# Antibody mutations at the surface of an ArsR family regulator

The target is an ArsR family transcriptional regulator from Thiomonas: MHHELPFSSGADRRARATGKLRSTDEDDVAAVFEAAAELFAALSSPMRLSIVCHLREQDMNVQQIANRIGSSQPNTSLHLRQLHQIGIVDRSRSGQSVTYRIRNTFVADLCKIVCPGH

The starting Fv, with heavy (HC) and light (LC) chains each numbered sequentially: VH: QVQLVQSGAEVKKPGASVKVSCKGSGYIFELKYMHWVRQAPGQRLEWIGEIFPIFDVARYNQKFKGRVTLTVDISASTAYMELSSLRSEDTAVYYCARFTYRKKTLDIWGQGTLVTVSS VL: DVVMTQSPLSLPVTPGEPASISCRSSQSLVDSDGKNLLNWYLQKPGQSPQLLIYGASNRYSGVPDRFSGSGSGTDFTLKISRVEAEDVGVYYCMQSLQFPFTFGQGTKVEIK

Predicted starting complex, target first:
Amino acid sequence: MHHELPFSSGADRRARATGKLRSTDEDDVAAVFEAAAELFAALSSPMRLSIVCHLREQDMNVQQIANRIGSSQPNTSLHLRQLHQIGIVDRSRSGQSVTYRIRNTFVADLCKIVCPGH
Amino acid sequence: QVQLVQSGAEVKKPGASVKVSCKGSGYIFELKYMHWVRQAPGQRLEWIGEIFPIFDVARYNQKFKGRVTLTVDISASTAYMELSSLRSEDTAVYYCARFTYRKKTLDIWGQGTLVTVSS
Amino acid sequence: DVVMTQSPLSLPVTPGEPASISCRSSQSLVDSDGKNLLNWYLQKPGQSPQLLIYGASNRYSGVPDRFSGSGSGTDFTLKISRVEAEDVGVYYCMQSLQFPFTFGQGTKVEIK
């Protein structure tokens, strides 16, 4: 997956398109590296990558995810909590069930490259 | 001039959800963290969470037990904070604030949005 | 969570006189670069907070030089050399070393 780097051309192009000339500063660069590092750390687990790839196919509850990835519900819940804490997944309650979905658009795009069959 | 403009006051019943918006201007919106902070009447300021718009990376205060969702719309230069399963103790003024990573501080604040939760 | 404790909680002052506000943290606020991640904000009546001091001692752009911050580790002080009428409001310290960011109780400065 090829995302436009935020401080190289994308941010500059958007600023020019809006009629405002803004350039990236040292704070912008430092913030980008920090945020990217946090995102990559959250995805640095084969299990969390597997969860993300299955959620790309359909929204699921924890039992369905656990079955798909071959893990226990408690272990699956721990990984989902970490993905939720950093905003990669979202959850919603429908009756007694909690359903998870991918909410992070950058991760959804990454899945087009990383996930099998997709 | 850097400015953060928030949506108007809201009155909600317990159990409902609220979504507060924060529009940033005068800087490159997607390249700075946006933070959310609230202040209940007579109480100290309380940090809710942060989001980095271009990567859509968020972090939450665990005190809210997953009731908070932070999102952004980069094309509108707007951040959103949604708080679900509202309780009376969620009555507060909610602020967005821009974070400067190198200084580790909240340098520009929105005007605040009063959310009142009452039956 | 890092507990932030301010004193005094109420500070009546006479215009033109100095004021001093203490903030203590339950653990050191020194980061890996040796910087003290302690911030001071003023919330004037009916307004949102505004940044005064970052990094314990750095005055934010546009903040008058009568405001100064000092301290390190766990003990920090905000000083106003000569209080003006526009300085009334509630002053908060905030640590930005670790999540969740946490604030002090606030110090209400008012004219007596």

Every structure and binding outcome here is a computed prediction, and none has been checked by experiment.

## CDR-H2 and the target's aspartate cluster

Trial 1. HC D56, in CDR-H2, forms a salt bridge with target R103, rests against target N104 and hydrogen-bonds to it through the backbone. Would HC D56→A strengthen the binder's grip on the target?

Prediction: Yes, modelled binding strengthens. The alanine only grazes target I86, G87 and N104, and a salt bridge from HC E30 to target R14 also disappears. These losses do not explain the gain, though the aspartate may cost more to strip of water than its pairing repays. The variant becomes the parent, the best design so far and the base for further mutations.

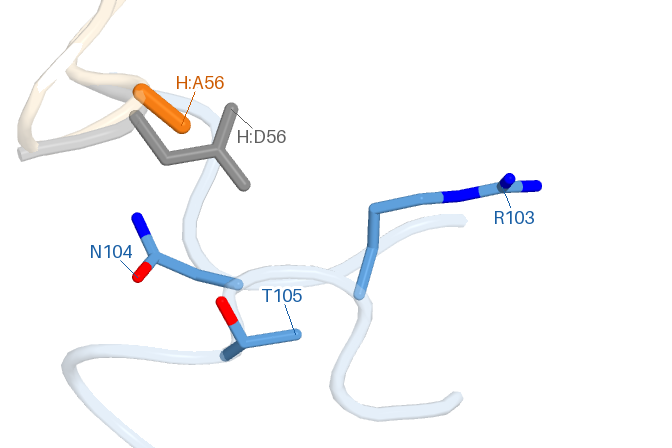
HC D56→A beside target R103, N104 and T105, with the old side chain in gray, the new one in orange and target residues in blue. Only one of the repeated predictions is pictured each time, with dashes for its possible hydrogen bonds; the description keeps to bonds found in a majority of the models.

Trial 2. HC K32, in CDR-H1, forms salt bridges with target D25, D27 and D28, while HC V57, in CDR-H2, sits against target L39 and I86. Will the target be bound less tightly after HC K32→R + V57→L?

Prediction: Yes, far less tightly in the model, and the parent stays. The variant cannot be placed reliably on the target, so its contacts are unknown. Both mutations keep the chemical class but add bulk, which suggests a close fit at one site or both.

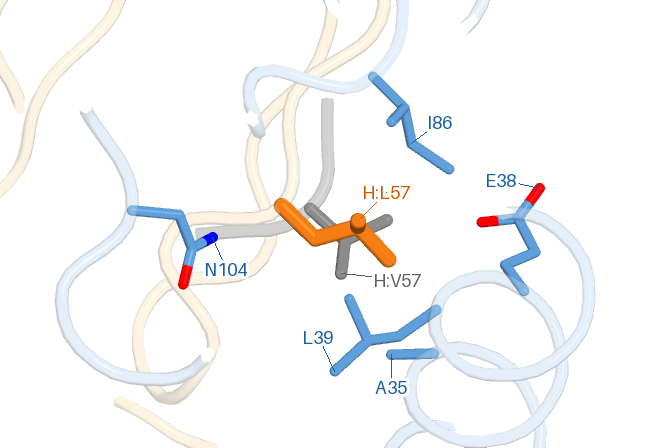
HC V57→L among target A35, E38, L39, I86 and N104.

Trial 3. In CDR-H2, HC I54 has no lasting contact with the target, and HC A58 shares a backbone-to-backbone hydrogen bond with target I86. True or false: does HC I54→L + A58→V strengthen binding?

Prediction: True, computed binding improves, and both mutations join the parent. HC V58 keeps the hydrogen bond and now also presses against target I86, while HC L54 just brushes target V32. Elsewhere, HC E30 regains its bridge to target R14, and HC Y60 stops leaning on target Q85. Added hydrophobic contact at HC 58 is a plausible cause, but neither mutation is tested alone.

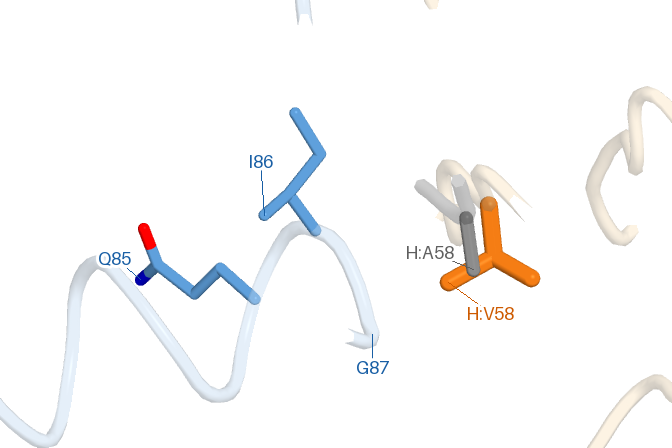
HC A58→V next to target Q85, I86 and G87.

## CDR-H1 and the tyrosines facing the helix

Trial 4. HC I28, in CDR-H1, lies along the target loop at R22, S23 and T24. Rank HC I28→R against the parent: which binds more strongly?

Prediction: Neither; their modelled binding looks equivalent, so the parent is kept. The arginine exchanges that packing for a hydrogen bond to target T24. HC Q62 gains a hydrogen bond to target Q85, while HC E30 loses its bridge to target R14. The gains and losses seem to cancel, suggesting that this loop accepts polar as well as hydrophobic partners.

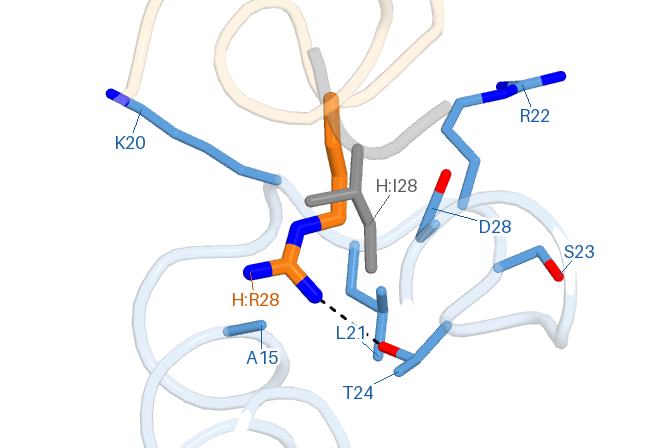
HC I28→R with nearby target residues, including R22, S23, T24 and D28.

Trial 5. HC Y33, in CDR-H1, covers target A31 and hydrogen-bonds to the backbone of target A35. HC Y101, in CDR-H3, lies across target A30, A31 and E34, with hydrogen bonds to E34 and, through its own backbone, to target D27. Does HC Y33→N + Y101→R undermine what the parent already does well?

Prediction: Yes, expected binding falls steeply, and the pair is dropped. HC R101 keeps the backbone bond, still meets target A31 and E34, and forms a salt bridge with the latter. HC N33, however, has no stable contact. Packing also lapses between HC I28 and target S23, and between HC R102 and target A30. Asparagine is probably too short to do the ring's job, although either mutation could contribute to the decline.

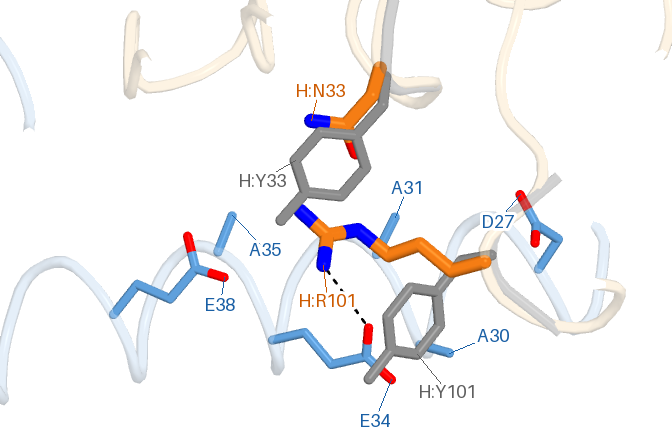
HC Y33→N + Y101→R facing target D27, A30, A31, E34, A35 and E38.

Trial 6. Now take HC Y33 by itself, with its contact on target A31 and its hydrogen bond to target A35. Would HC Y33→M tighten the grip?

Prediction: No, the modelled grip weakens, and tyrosine stays. Methionine finds no steady partner. HC I28 and R102 again lose target S23 and A30, respectively, and HC E30 trades its bridge to target R14 for contact with S9. This single mutation shows that the position matters in its own right. A flexible hydrophobic chain apparently cannot replace a rigid ring tipped with a hydroxyl.

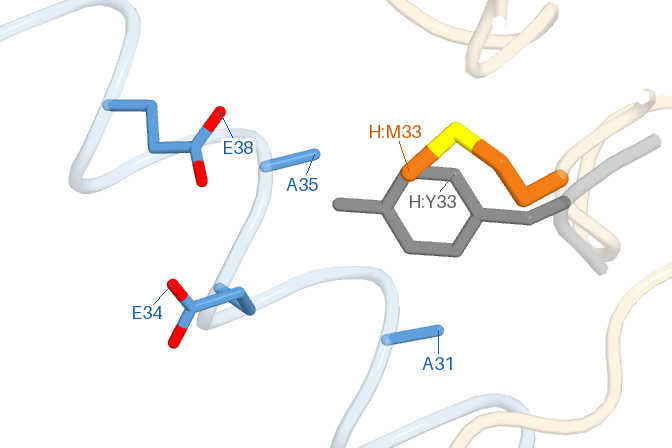
HC Y33→M opposite target A31, E34, A35 and E38.

## Along the target helix from E26 to L39

Trial 7. HC F55, in CDR-H2, nestles among target V32, A35, A36 and F106, and its backbone hydrogen-bonds to target N104. Will the target be held less tightly after HC F55→E?

Prediction: Yes, binding is computed to be much weaker, and the parent is unchanged. No trustworthy bound arrangement emerges. The likely reason is that glutamate removes the hydrophobic ring and brings a charge to a nonpolar patch, on a helix that is already acidic.

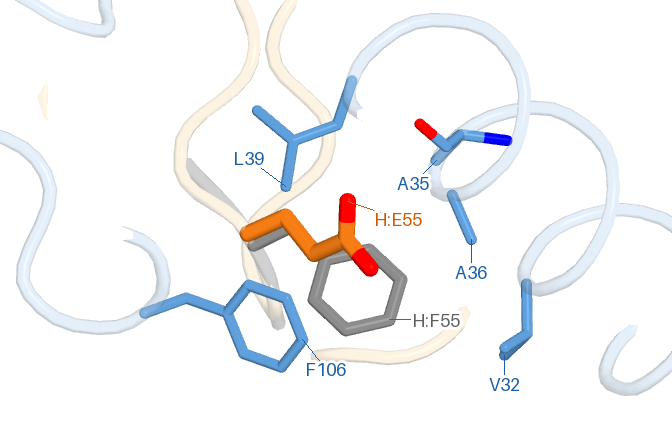
HC F55→E, laid onto the parent's pose, with target V32, A35, A36, L39 and F106.

Trial 8. HC R102, in CDR-H3, runs along target E26, D27 and A30, making a salt bridge with E26 and a backbone hydrogen bond to D27. True or false: does HC R102→H strengthen binding?

Prediction: False; expected binding is essentially unchanged, and arginine remains. Histidine gives up the salt bridge and target A30, but keeps the other contacts and adds a hydrogen bond to target D27. The new bond may compensate, or the bridge may be worth little to begin with.

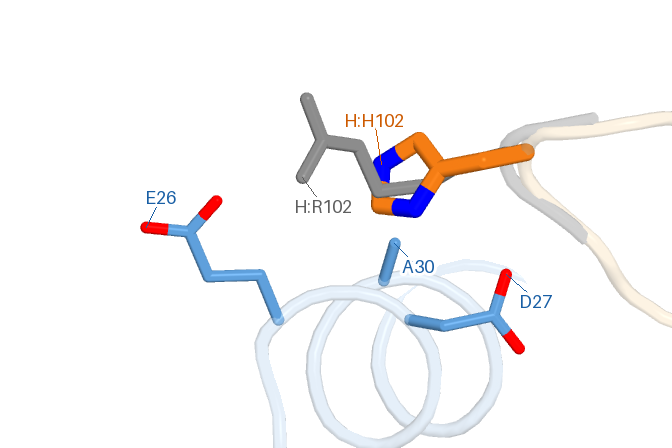
HC R102→H alongside target E26, D27 and A30.

Trial 9. HC Y33 engages target A31 and A35, and HC F55 occupies the neighbouring patch of target V32, A35, A36 and F106. Which binds more strongly, HC Y33→E + F55→Y or the parent?

Prediction: The parent is expected to bind more strongly, and it is retained. HC Y55 preserves the phenylalanine's contacts and reaches target L39 too, but HC E33 makes no lasting contact. New backbone hydrogen bonds to target R103 and Q85 come with lost contacts at target R14, S23 and A30. Those losses mirror trial 6, making HC 33 the likelier source of trouble.

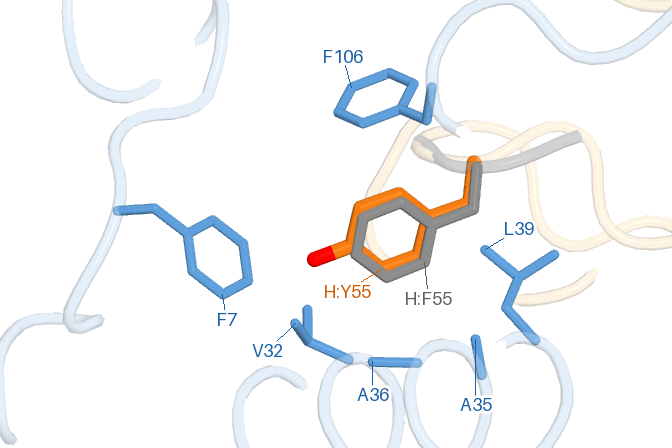
HC F55→Y surrounded by target F7, V32, A35, A36, L39 and F106.

Trial 10. HC F52, in CDR-H2, rests on target A31, V32 and A35, whereas HC T100, in CDR-H3, only skims target D27. Does HC F52→W + T100→N undermine the parent's hold?

Prediction: Yes, the computed hold is far weaker, and neither mutation is kept. The model settles on no dependable placement, so contacts offer no explanation. Tryptophan may be too large to lie so close to the helix, but its effect cannot be separated from the asparagine's.

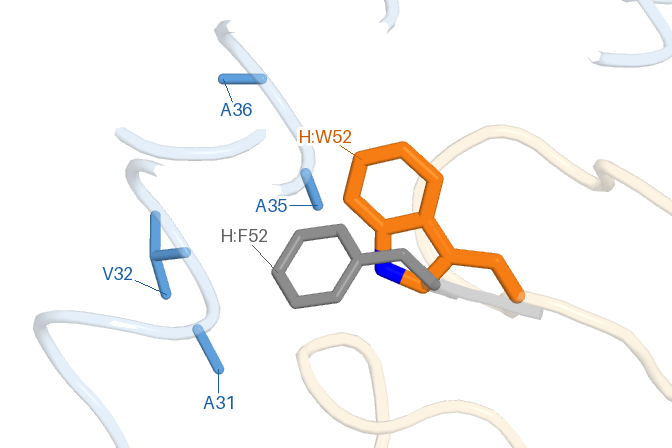
HC F52→W against target A31, V32, A35 and A36.

Trial 11. HC F55 sits on the patch around target V32, A36 and F106. HC Y101 spans target A30, A31 and E34, hydrogen-bonding to E34 and D27. Would HC F55→L + Y101→A strengthen the grip?

Prediction: No, modelled binding stays roughly where it was, and the parent stands. HC L55 swaps target V32 for F7 and retains the other contacts. HC A101 loses target E34 but keeps A30, A31 and the backbone bond to D27. HC Y33 gains packing on target A35, and backbone bonds form to target R103 and Q85. Neither replaced ring appears indispensable, perhaps because nonpolar contact and backbone bonding survive.

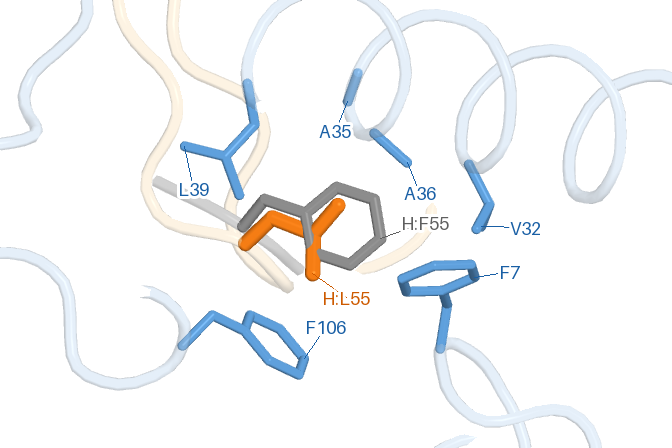
HC F55→L amid target F7, V32, A35, A36, L39 and F106.

## Around target D27 and D28, where loop meets helix

Trial 12. HC I28 lies against target R22, S23 and T24, and HC T100 scarcely reaches target D27. Will the target be bound less tightly after HC I28→N + T100→L?

Prediction: No, it is expected to be bound more tightly, and this variant becomes the parent. HC N28 hydrogen-bonds to target D28 and to the backbone of target S23, while HC L100 settles against target D27. HC Y33 also gains packing on target A35, and the backbone of framework residue HC L70 bonds to target R103. Well-placed hydrogen bonds and fuller packing could both help; their shares are unknown.

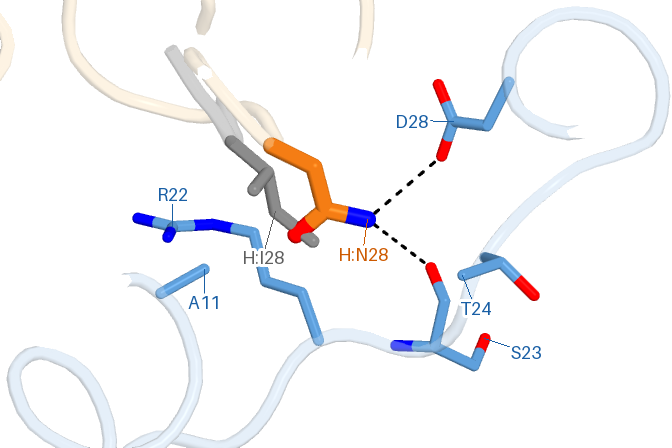
HC I28→N near target A11, R22, S23, T24 and D28.

Trial 13. HC N28 now bonds to target S23 and D28, close to where HC K32 pairs with target D25, D27 and D28. True or false: does HC N28→K + K32→R strengthen binding?

Prediction: False; computed binding gets weaker, and the parent is kept. HC R32 maintains the salt bridges and rests on target D27, which HC L100 no longer does. HC K28 loses the asparagine's hydrogen bonds and merely grazes target T24 and D28. Either the missing bonds or crowding by arginine could be responsible. Extra positive charge near an acidic surface is evidently no guarantee of a gain.

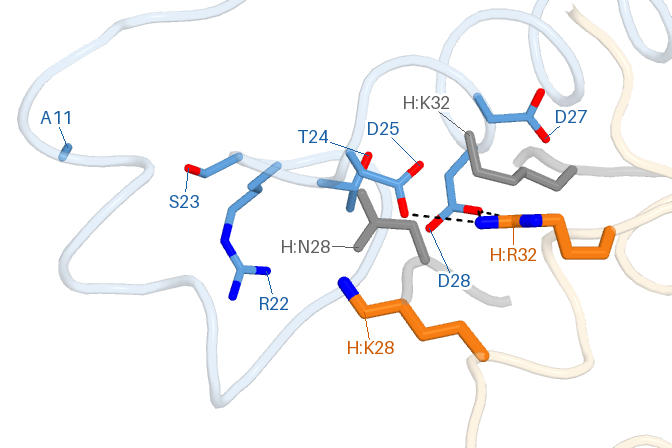
HC N28→K + K32→R with target residues including S23, T24, D25, D27 and D28.

Trial 14. HC F55 contacts target V32, A35, A36 and F106, and HC L100 leans on target D27. Rank HC F55→Y + L100→R against the parent: which binds more strongly?

Prediction: Neither; they are computed to be about equal, so nothing is carried forward. HC Y55 again adds target L39 to the ring's contacts, and HC R100 replaces packing on target D27 with a salt bridge. The patch seems to accommodate tyrosine, which supports the reading of trial 9, and charge pairing may stand in for packing at HC 100.

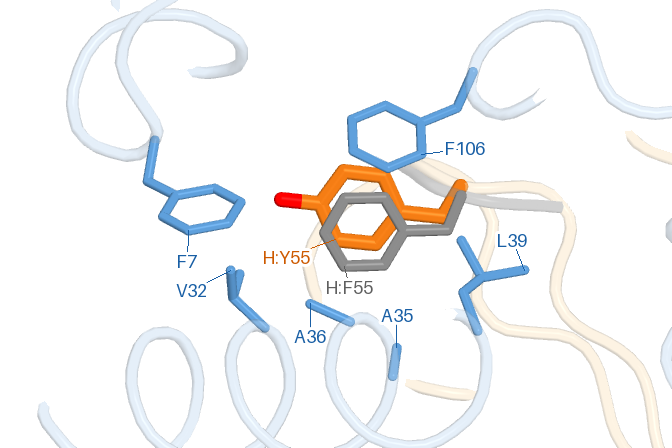
HC F55→Y at the patch formed by target F7, V32, A35, A36, L39 and F106.

Trial 15. HC Y101 hydrogen-bonds to target E34, and HC R102 forms a salt bridge with target E26. Both lie along the helix and bond to target D27 through their backbones. Does HC Y101→Q + R102→M undermine what the parent does well?

Prediction: No, modelled binding keeps pace, though the parent remains. HC Q101 still covers target A30, A31 and E34 without the hydrogen bond to E34. HC M102 stays against target E26 and D27, losing the salt bridge and A30, while HC N28 picks up target R22. The backbone bonds to target D27 persist, suggesting that the path of CDR-H3 matters more here than these side chains.

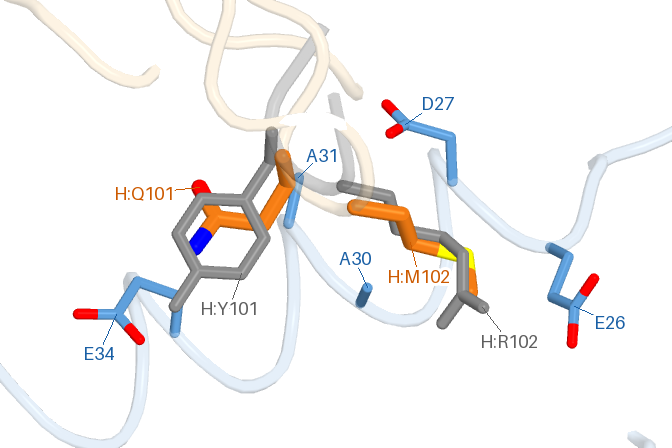
HC Y101→Q + R102→M beside target E26, D27, A30, A31 and E34.

## The whole interface

The best design overall comes from trial 12 and carries HC I28→N + I54→L + D56→A + A58→V + T100→L, with the LC unchanged. It is predicted to bind far better than the start, and its modelled interface is moderately confident.

Its sequence: VH: QVQLVQSGAEVKKPGASVKVSCKGSGYNFELKYMHWVRQAPGQRLEWIGEIFPLFAVVRYNQKFKGRVTLTVDISASTAYMELSSLRSEDTAVYYCARFLYRKKTLDIWGQGTLVTVSS VL: DVVMTQSPLSLPVTPGEPASISCRSSQSLVDSDGKNLLNWYLQKPGQSPQLLIYGASNRYSGVPDRFSGSGSGTDFTLKISRVEAEDVGVYYCMQSLQFPFTFGQGTKVEIK

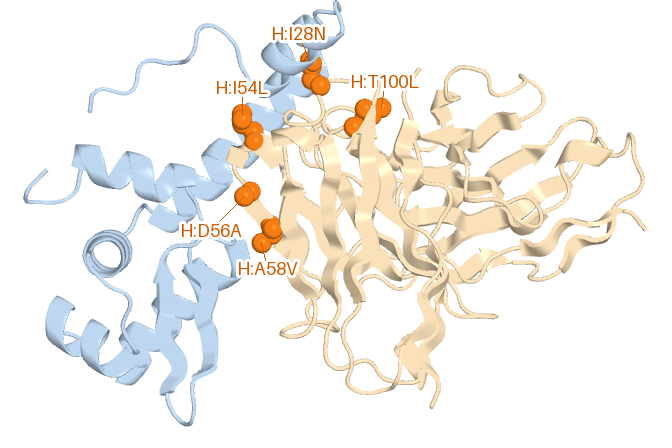
The final complex, with the target in pale blue, the binder in pale orange and side chains that differ from the start as orange spheres.

What, then, does this target want? The predictions favor a heavy chain that covers the nonpolar helix face at target A31, V32, A35 and A36. That means tyrosine at HC 33 and a sizeable hydrophobic side chain at HC 55, where phenylalanine serves and leucine or tyrosine is tolerated in paired mutations. Phenylalanine at HC 52 and valine at HC 57 are the safer choices, although each is changed only alongside another mutation. Nearby, the predictions favor alanine over aspartate at HC 56, and valine at HC 58 against target I86, together with leucine at HC 54.

At the target's acidic D25, D27 and D28, the favored arrangement is lysine at HC 32, supported by a short hydrogen-bonding asparagine at HC 28 paired with leucine at HC 100. HC 101 and 102 accept varied side chains, with their backbone bonds to target D27 preserved in every tolerated variant.

The predictions argue against replacing HC Y33, putting a negative charge at HC 55, or assuming that a larger relative will fit at HC 32, 52 or 57. They also give little reason to chase salt bridges for their own sake, since the variants that install a new one at HC 100 or 101 do not come out ahead.